Side-chain changes in a minibinder against an HTH merR-type domain-containing protein

The target was an HTH merR-type domain-containing protein from the Rhizobium/Agrobacterium group.

Target sequence: MRFDTSQILELAGISKEMLRHWKRALPPLFGRDGRSDRYSYADLVALCAIAQAVTRLTIPVSRFTDNAVWLFEEIERQLKPGGALLILCILPDRLTFLTERELLNVEAGSFIRLDVVVNRLNTRAFSEGEHPKEAQLDLPFRDAKIMGMRITQRS

Starting minibinder sequence: SAYEAALRYARRYIEEHGGDPDDLAELAIMVYNSARLQNFSPEQREELARIEGDASGDLARIERILLA

The two are predicted to dock like this:
Amino acid sequence: MRFDTSQILELAGISKEMLRHWKRALPPLFGRDGRSDRYSYADLVALCAIAQAVTRLTIPVSRFTDNAVWLFEEIERQLKPGGALLILCILPDRLTFLTERELLNVEAGSFIRLDVVVNRLNTRAFSEGEHPKEAQLDLPFRDAKIMGMRITQRS
Amino acid sequence: SAYEAALRYARRYIEEHGGDPDDLAELAIMVYNSARLQNFSPEQREELARIEGDASGDLARIERILLA
Repeated sequence: MRFDTSQILELAGISKEMLRHWKRALPPLFGRDGRSDRYSYADLVALCAIAQAVTRLTIPVSRFTDNAVWLFEEIERQLKPGGALLILCILPDRLTFLTERELLNVEAGSFIRLDVVVNRLNTRAFSEGEHPKEAQLDLPFRDAKIMGMRITQRS
Repeated sequence: SAYEAALRYARRYIEEHGGDPDDLAELAIMVYNSARLQNFSPEQREELARIEGDASGDLARIERILLA
């Protein structure tokens, strides 16, 4: 748990008043009542997704109340190795995650692409972060993408 | 694996910045997600490619810098 309240407000793009309300509306946030509150990366991703729904799509936070525990837990699972980042679908009768292919079968609803949310969050976290520009130059080079490029193949 | 590379990077980062070791797994998850989403600008990707090409055989040195 590495993020404090001020970081959450900035990175999720929500007001202190909104977060105060959400602490009363979202069960995963119950019992967080002070400045010493700490949030995990998965908490932050979930809050960013909800913030997109509330601020961009005008969806009331109450739509998430009954499913918030599942939502936060499912996001945590999708962020880990072996999980895929799916599309959060806000449908008239349910909240669910779908693949792009499954989304093709939805007649009506709103969606939030979790991969885009994560991408945007990480871009802001690393550039506003606590880290010099070197963090962006210290790419995760041992991941398959960079090592798969194997710059040595260019010689 | 990509997660193992992310874990090595996170460990190095904590060591260099005096960070909290208890944040290791969480930082590794952040790095892993950046990597699998290709969250680097085209310029950063090309600069990395040029640096490796300019070094032309010093892949281990560049890996160490990037793992740090």

All structures and binding effects described here were computed, and would need to be confirmed by experiment.

In round 1, the predicted affinity of the Y9W/N33M variant came out far behind that of the starting design, the initial template. Binder Tyr9 had only grazed the target, whereas Asn33, on helix 2, had hydrogen-bonded to the backbone of target Leu79 and packed against Val118. Methionine cannot donate that bond, a plausible cost, but the variant could not be placed reliably and the two changes could not be separated.

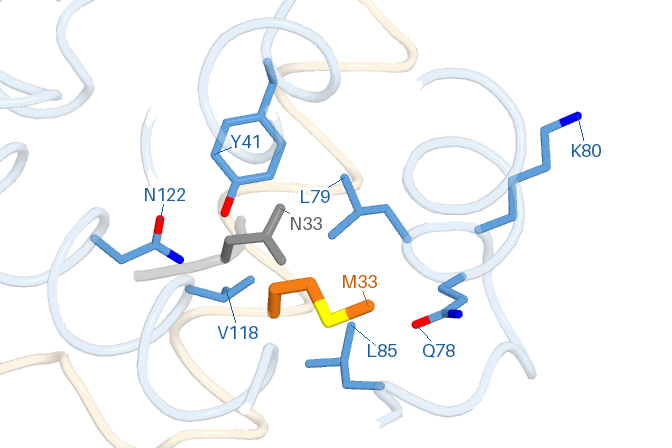
N33M near target Tyr41, Leu79 and Val118, with the old side chain in gray, the new in orange and target residues in blue. In every panel, a dashed line is a polar contact in that particular model; some don't hold up in repeat predictions, and the text doesn't count them.

The verdict on A2N/E26Y/Y32R in round 2 was greatly reduced predicted binding. Binder Glu26 had hydrogen-bonded to the backbone of target Met1 and Tyr41, and binder Tyr32 had rested on target Pro81; Ala2 had no lasting contact. No dependable complex emerged, although exchanging a backbone-binding carboxylate for a bulky ring was a likely liability.

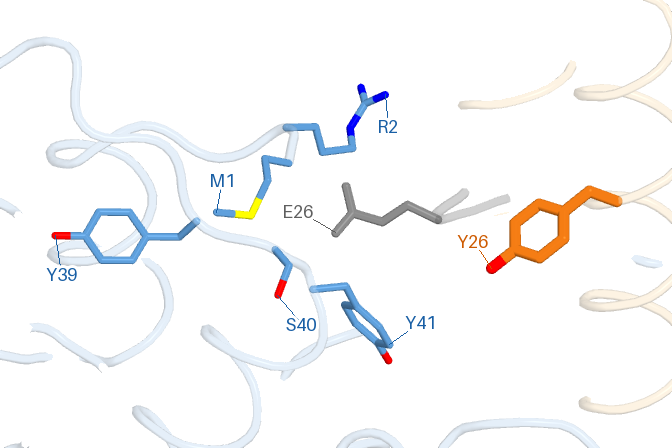
E26Y with target Met1, Arg2, Ser40 and Tyr41.

Round 3 altered the binder by D23W/A35N/A68W, and its modelled grip loosened. Binder Asp23 had formed a salt bridge with target Arg2, whereas tryptophan simply lay against Met1. The binder shifted, and its Glu26 lost the bond to target Met1 and its packing on Tyr41. Positions 35 and 68 made no stable contact before or after, which pointed tentatively to the lost charge.

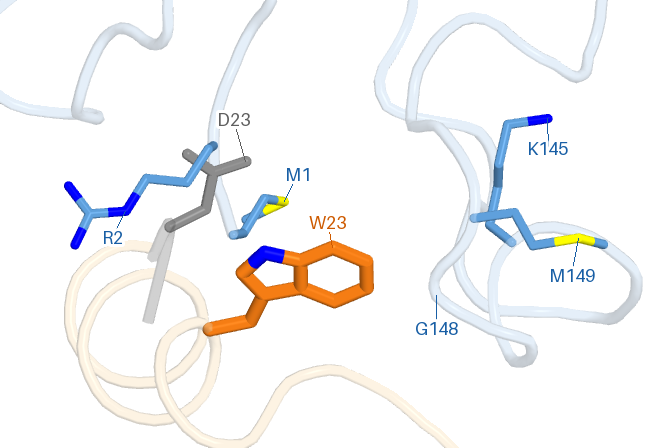
D23W with target Met1 and Arg2.

Set against the template, the E26R/G53A variant of round 4 fell far behind in predicted affinity and had no reliable placement. Binder Gly53, on helix 3, had been outside the interface. Arginine at 26 replaced a hydrogen-bond acceptor with a positively charged donor near target Arg2, probably a poor match for the backbone that glutamate had engaged.

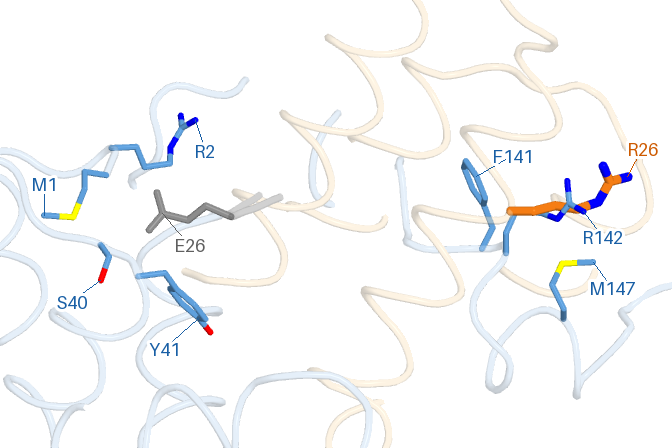
E26R with target Met1, Arg2, Ser40 and Tyr41.

For L37Q/L48M/E63F, in round 5, the prediction was much weaker binding, again without a credible complex. Binder Leu37 had nestled among target Leu85, Asp115, Val118 and Asn119, while the other two positions had little or no contact. A polar amide probably suited this partly hydrophobic patch less well than leucine, though it was not tested alone.

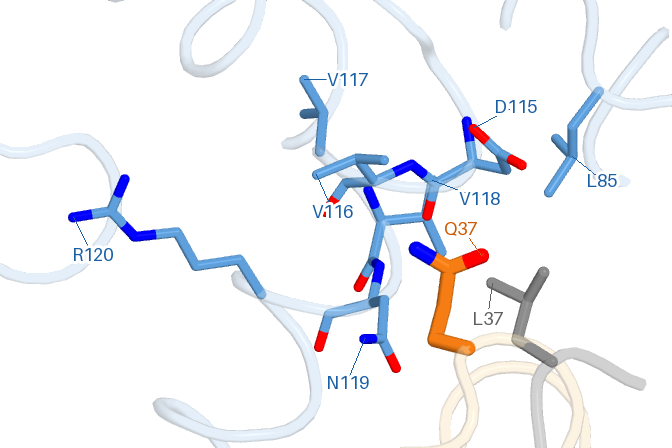
L37Q with target Leu85, Asp115, Val118 and Asn119.

Round 6 introduced Y9F/V31I/L59E, and the computed grip tightened. The binder shifted, with the larger Ile31 packing on target Leu139 where Val31 had met Pro140. Binder Phe9 and Glu59 held no lasting contact, and Glu26 stopped packing on target Tyr41. These contacts did not clearly explain the gain, and all three changes passed into the new template.

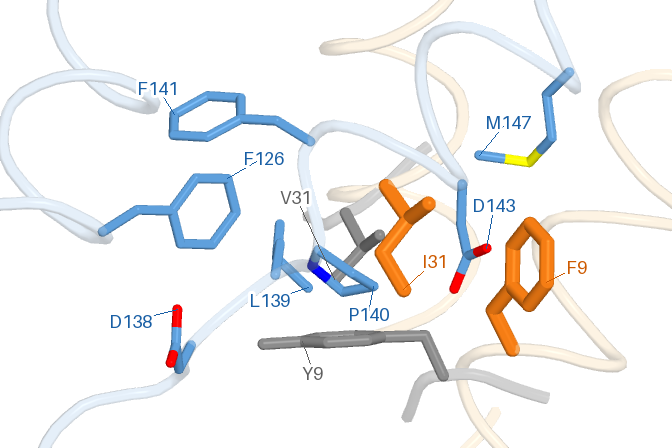
Y9F and V31I with target Phe126, Leu139, Pro140 and Phe141.

The D23E/S34F variant of round 7 trailed the template by a wide margin in predicted affinity. In the template, binder Asp23 now only packed on target Met1, and the longer glutamate restored the salt bridge to Arg2. Binder Phe34 gave up the serine's hydrogen bond to target Asn122 for packing on Asn122 and Phe126. The binder moved, and its Met30 lost a backbone hydrogen bond to target Asn122, so losing both polar links may have outweighed the gains.

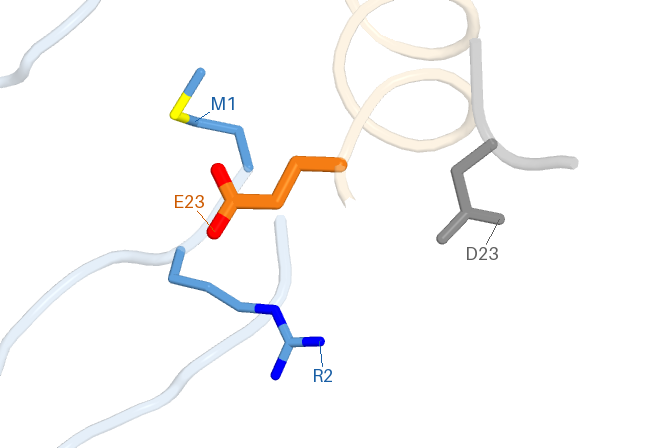
D23E with target Met1 and Arg2.

The verdict on A6V/D23E in round 8 was improved predicted binding. Binder Glu23 paired with target Arg2 and formed a backbone-to-backbone hydrogen bond with Met1, while binder Val6 reached target Phe126, which alanine had not. As the binder resettled, its Phe9 met target Met1 and Phe126 and its Tyr13 met Met1, although its Tyr3 left target Pro81. This broader engagement of helix 1 probably contributed, and the pair was carried forward.

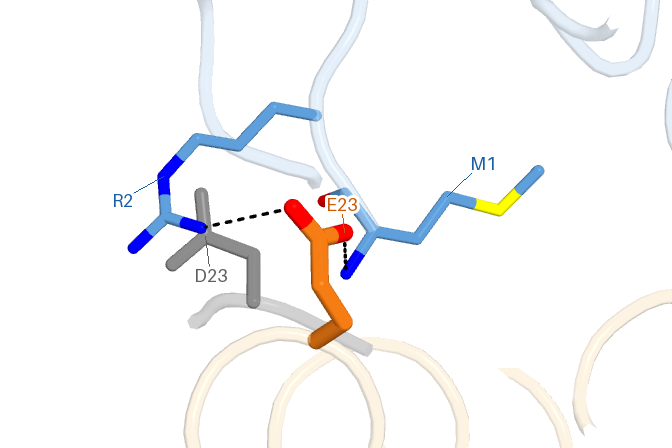
D23E beside target Met1 and Arg2.

In round 9, S34F/I51L left the modelled grip about as it was. Binder Phe34 covered target Asn122, Thr123 and Phe126 in place of the serine's hydrogen bond, and binder Asn33 lost its packing on target Val118. Position 51 stayed out of contact. Gains and losses may have roughly cancelled, and the template was retained.

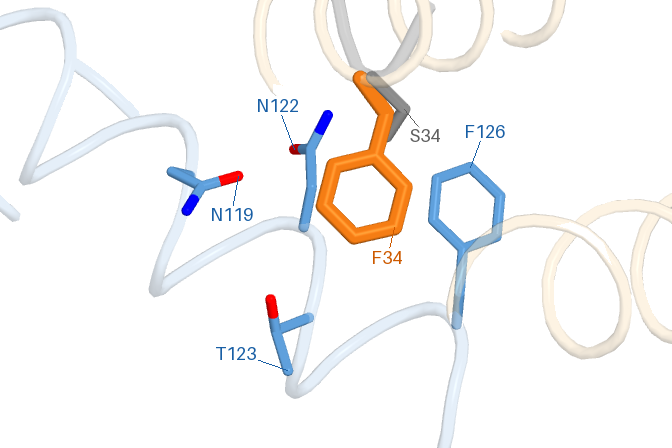
S34F with target Asn119, Asn122, Thr123 and Phe126.

The predicted affinity of E26Y/L27V, in round 10, came out far below the template's. Binder Tyr26 still packed on target Met1 but lacked the glutamate's bond to the Tyr41 backbone, and position 27 remained peripheral. Binder Glu23 also lost its backbone bond to target Met1. Each variant that replaced Glu26 had fared badly, suggesting that its carboxylate anchored this end of helix 2.

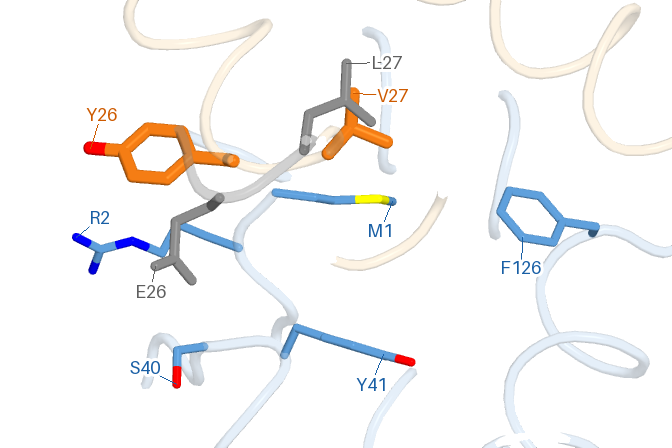
E26Y and L27V with target Met1, Ser40, Tyr41 and Phe126.

Round 11 tested S34F/E63K, and the verdict was greatly improved predicted binding. Binder Phe34 again traded the hydrogen bond for packing on target Asn122, Thr123 and Phe126. Binder Arg12 gained a bond to the backbone of target Gly129, and binder Ala68 met target Pro81. Lys63, like the glutamate before it, had no lasting contact, so an indirect effect of its charge was possible but unproven. Given rounds 7 and 9, the benefit of Phe34 appeared to depend on its context. Both changes entered the template.

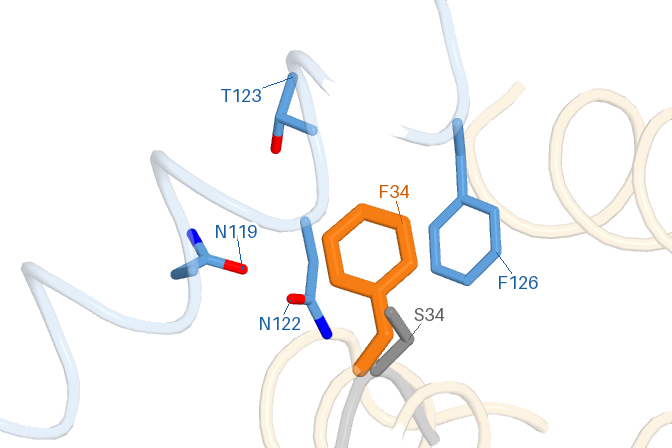
S34F beside target Asn119, Asn122, Thr123 and Phe126.

With I29M/R36Y in round 12, the computed grip slackened. Binder Met29 kept contact with target Leu79 but exchanged Tyr41 for Lys80. Binder Arg36 had bonded to the backbone of target Gln78 and Gly83 and packed on Leu85, and tyrosine did none of this. The reach and multiple hydrogen-bond donors of arginine were probably hard to replace.

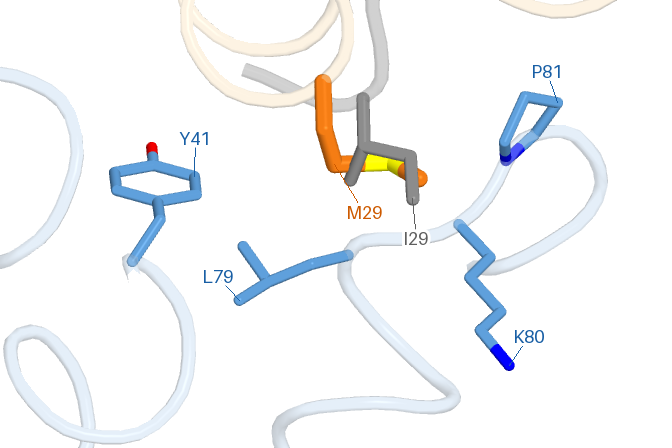
I29M with target Tyr41, Leu79, Lys80 and Pro81.

The F9Y/F34S variant of round 13, which restored two starting residues, came out behind in predicted affinity. Binder Tyr9 touched target Met1 and Phe126 just as phenylalanine had. Binder Ser34 recovered its bond to target Asn122 but surrendered the ring's broader packing. That was the more visible loss, although a cost from the added tyrosine hydroxyl could not be excluded.

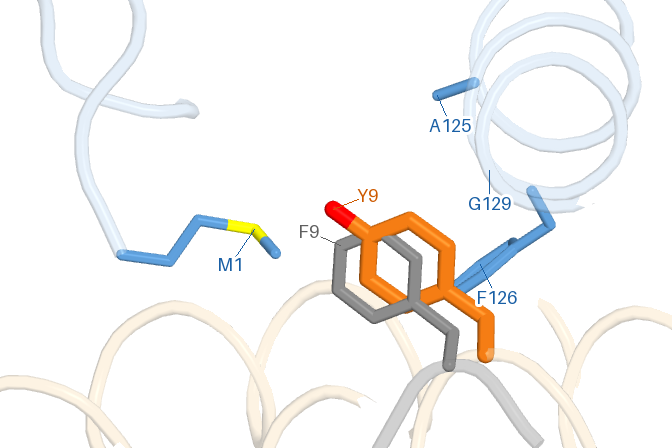
F9Y with target Met1, Ala125, Phe126 and Gly129.

For V6E/L27A in round 14, the calculation indicated reduced binding. Binder Glu6 still lay on target Phe126, placing a charged side chain against an aromatic one, and the small Ala27 scarcely reached target Met1, on which leucine had packed. In the shifted complex, binder Ile31 left target Phe126 and binder Glu23 lost its backbone bond to Met1. Either change could have weakened this hydrophobic cluster.

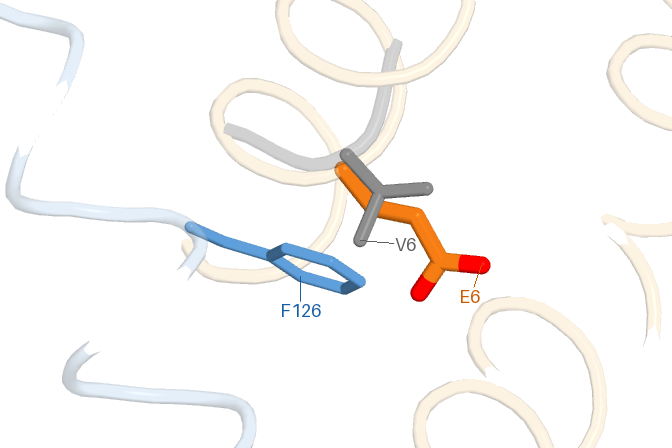
V6E with target Phe126.

Round 15 altered the binder by R8S/Y32E and loosened its modelled hold. Serine dropped the salt bridge from binder Arg8 to target Glu130, and glutamate lost the contact of binder Tyr32 with target Pro81. Nearby, binder Ile29 left target Leu79, and binder Arg36 lost target Gln78 and Leu85. The tyrosine ring may therefore have steadied its neighbours on this loop.

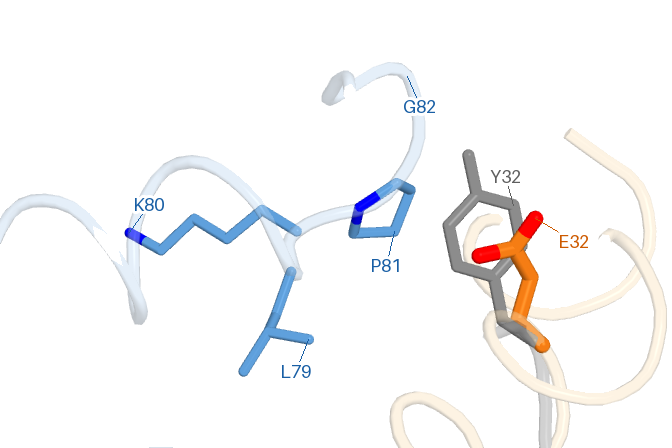
Y32E with target Leu79, Lys80, Pro81 and Gly82.

Compared with the template, M30E/I65L/A68I in round 16 fell far short in predicted affinity. Binder Met30 had sat centrally among target Met1, Phe3, Tyr41, Asn122 and Phe126. Glutamate gained a salt bridge to target Arg2, but the binder shifted and lost several helix 1 contacts, while positions 65 and 68 no longer touched target Pro81. The new ion pair probably could not repay putting a charge in a largely hydrophobic site.

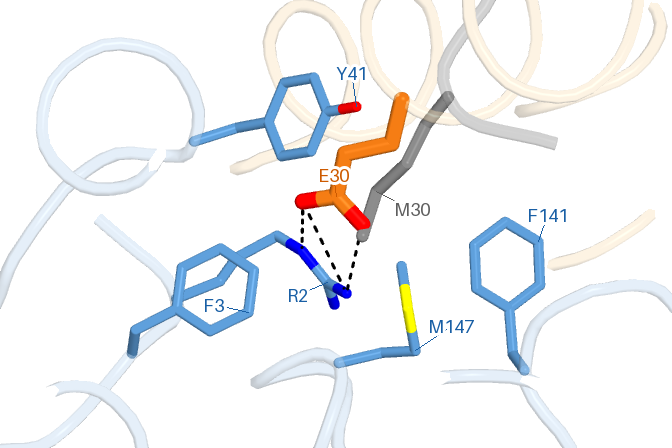
M30E with target Arg2, Phe3, Tyr41 and Phe141.

The verdict on E23Q/I31W in round 17 was sharply reduced predicted binding. Binder Glu23 had been hydrogen-bonded to target Met1 and, in this template, paired with target Arg38; neutral glutamine barely brushed Met1. Binder Trp31 packed on target Phe126 as isoleucine had. The missing charge was the likelier cause, though the bulk of tryptophan may have contributed.

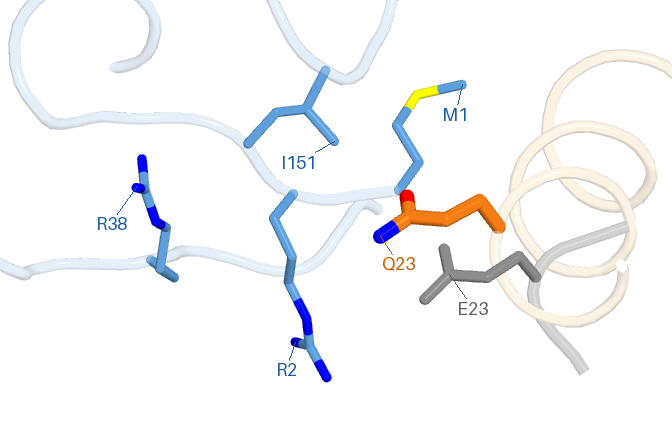
E23Q with target Met1, Arg2 and Arg38.

In round 19's predecessor, round 18, R8T/A68P kept the computed grip essentially as it was, and the template stood. Binder Thr8 lost the salt bridge to target Glu130, while binder Pro68 packed on target Pro81 as alanine had. Unless proline compensated, the bridge was dispensable, which suggested that Y32E was the costlier change in round 15.

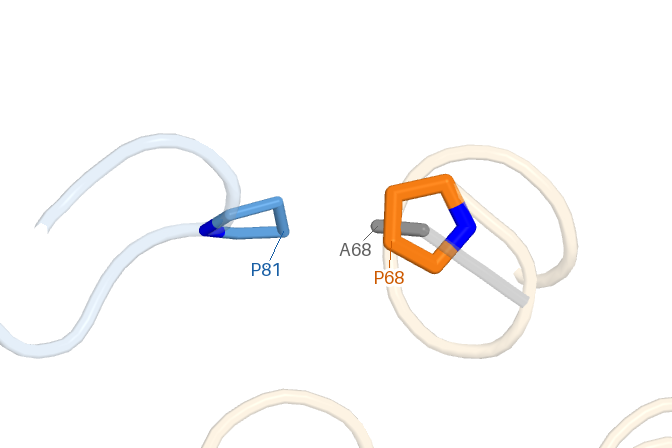
A68P with target Pro81.

The A5S/Y32R variant of round 19 came out behind the template in predicted affinity. Binder Ser5 added a hydrogen bond to target Glu130, and binder Arg32 still touched target Pro81. However, binder Arg36 lost its bond to target Gln78, and both it and binder Leu37 left target Leu85. The resemblance to round 15 suggested that an aromatic ring supported this region better than either charge.

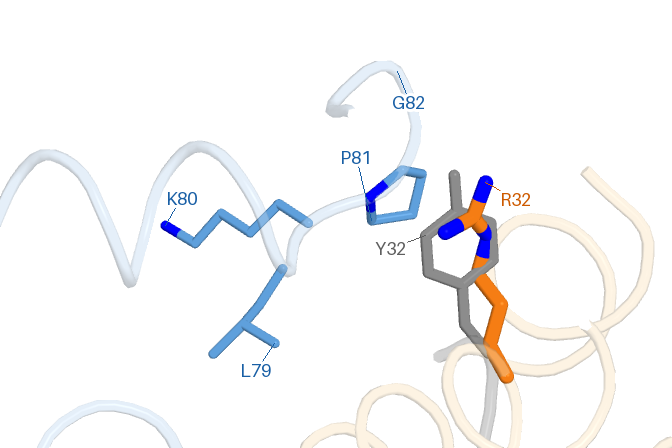
Y32R with target Leu79, Lys80, Pro81 and Gly82.

The best design was thus the variant from round 11, carrying A6V/Y9F/D23E/V31I/S34F/L59E/E63K. It had a confidently modelled interface and was predicted to bind far better than the starting design.

Final minibinder sequence: SAYEAVLRFARRYIEEHGGDPDELAELAIMIYNFARLQNFSPEQREELARIEGDASGDEARIKRILLA

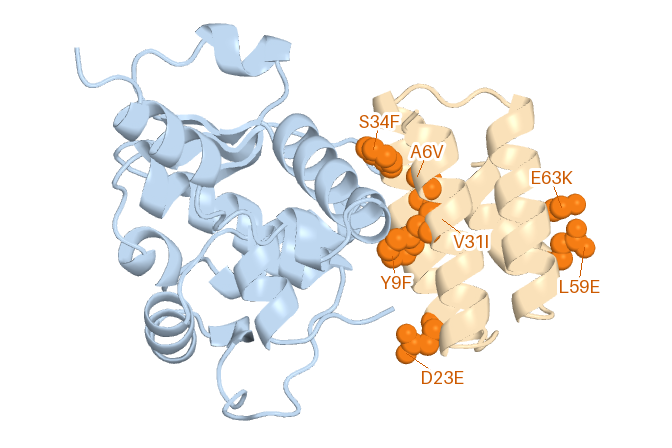
The final complex, with the target in pale blue, the binder in pale orange and side chains that differ from the start as orange spheres.

Although no change was tested alone, the predictions favored an interface carried by binder helix 2 and supported by helix 1. At one end, they favored acidic side chains, with Glu23 near target Met1 and a basic residue (Arg2 or Arg38), and Glu26 bonded to the backbone of target Tyr41. In the middle, they favored hydrophobic cover for target Met1, Phe3, Tyr41 and Phe126, supplied by Met30 together with Val6, Phe9, Leu27, Ile29, Ile31 and, in a suitable background, Phe34. Along target Gln78 to Leu85, they favored the ring of Tyr32 on Pro81, backbone hydrogen bonds from Asn33 and Arg36, and the nonpolar Leu37 against Leu85 and Val118.

Binder positions 8 and 68 appeared more tolerant. The predictions disfavored variants that removed the acid at 23 or 26, placed a charge at 6, 30 or 32, made 37 polar, or gave up the hydrogen-bond donors at 33 and 36. An added salt bridge or hydrogen bond did not improve predicted binding when the surrounding contacts were lost.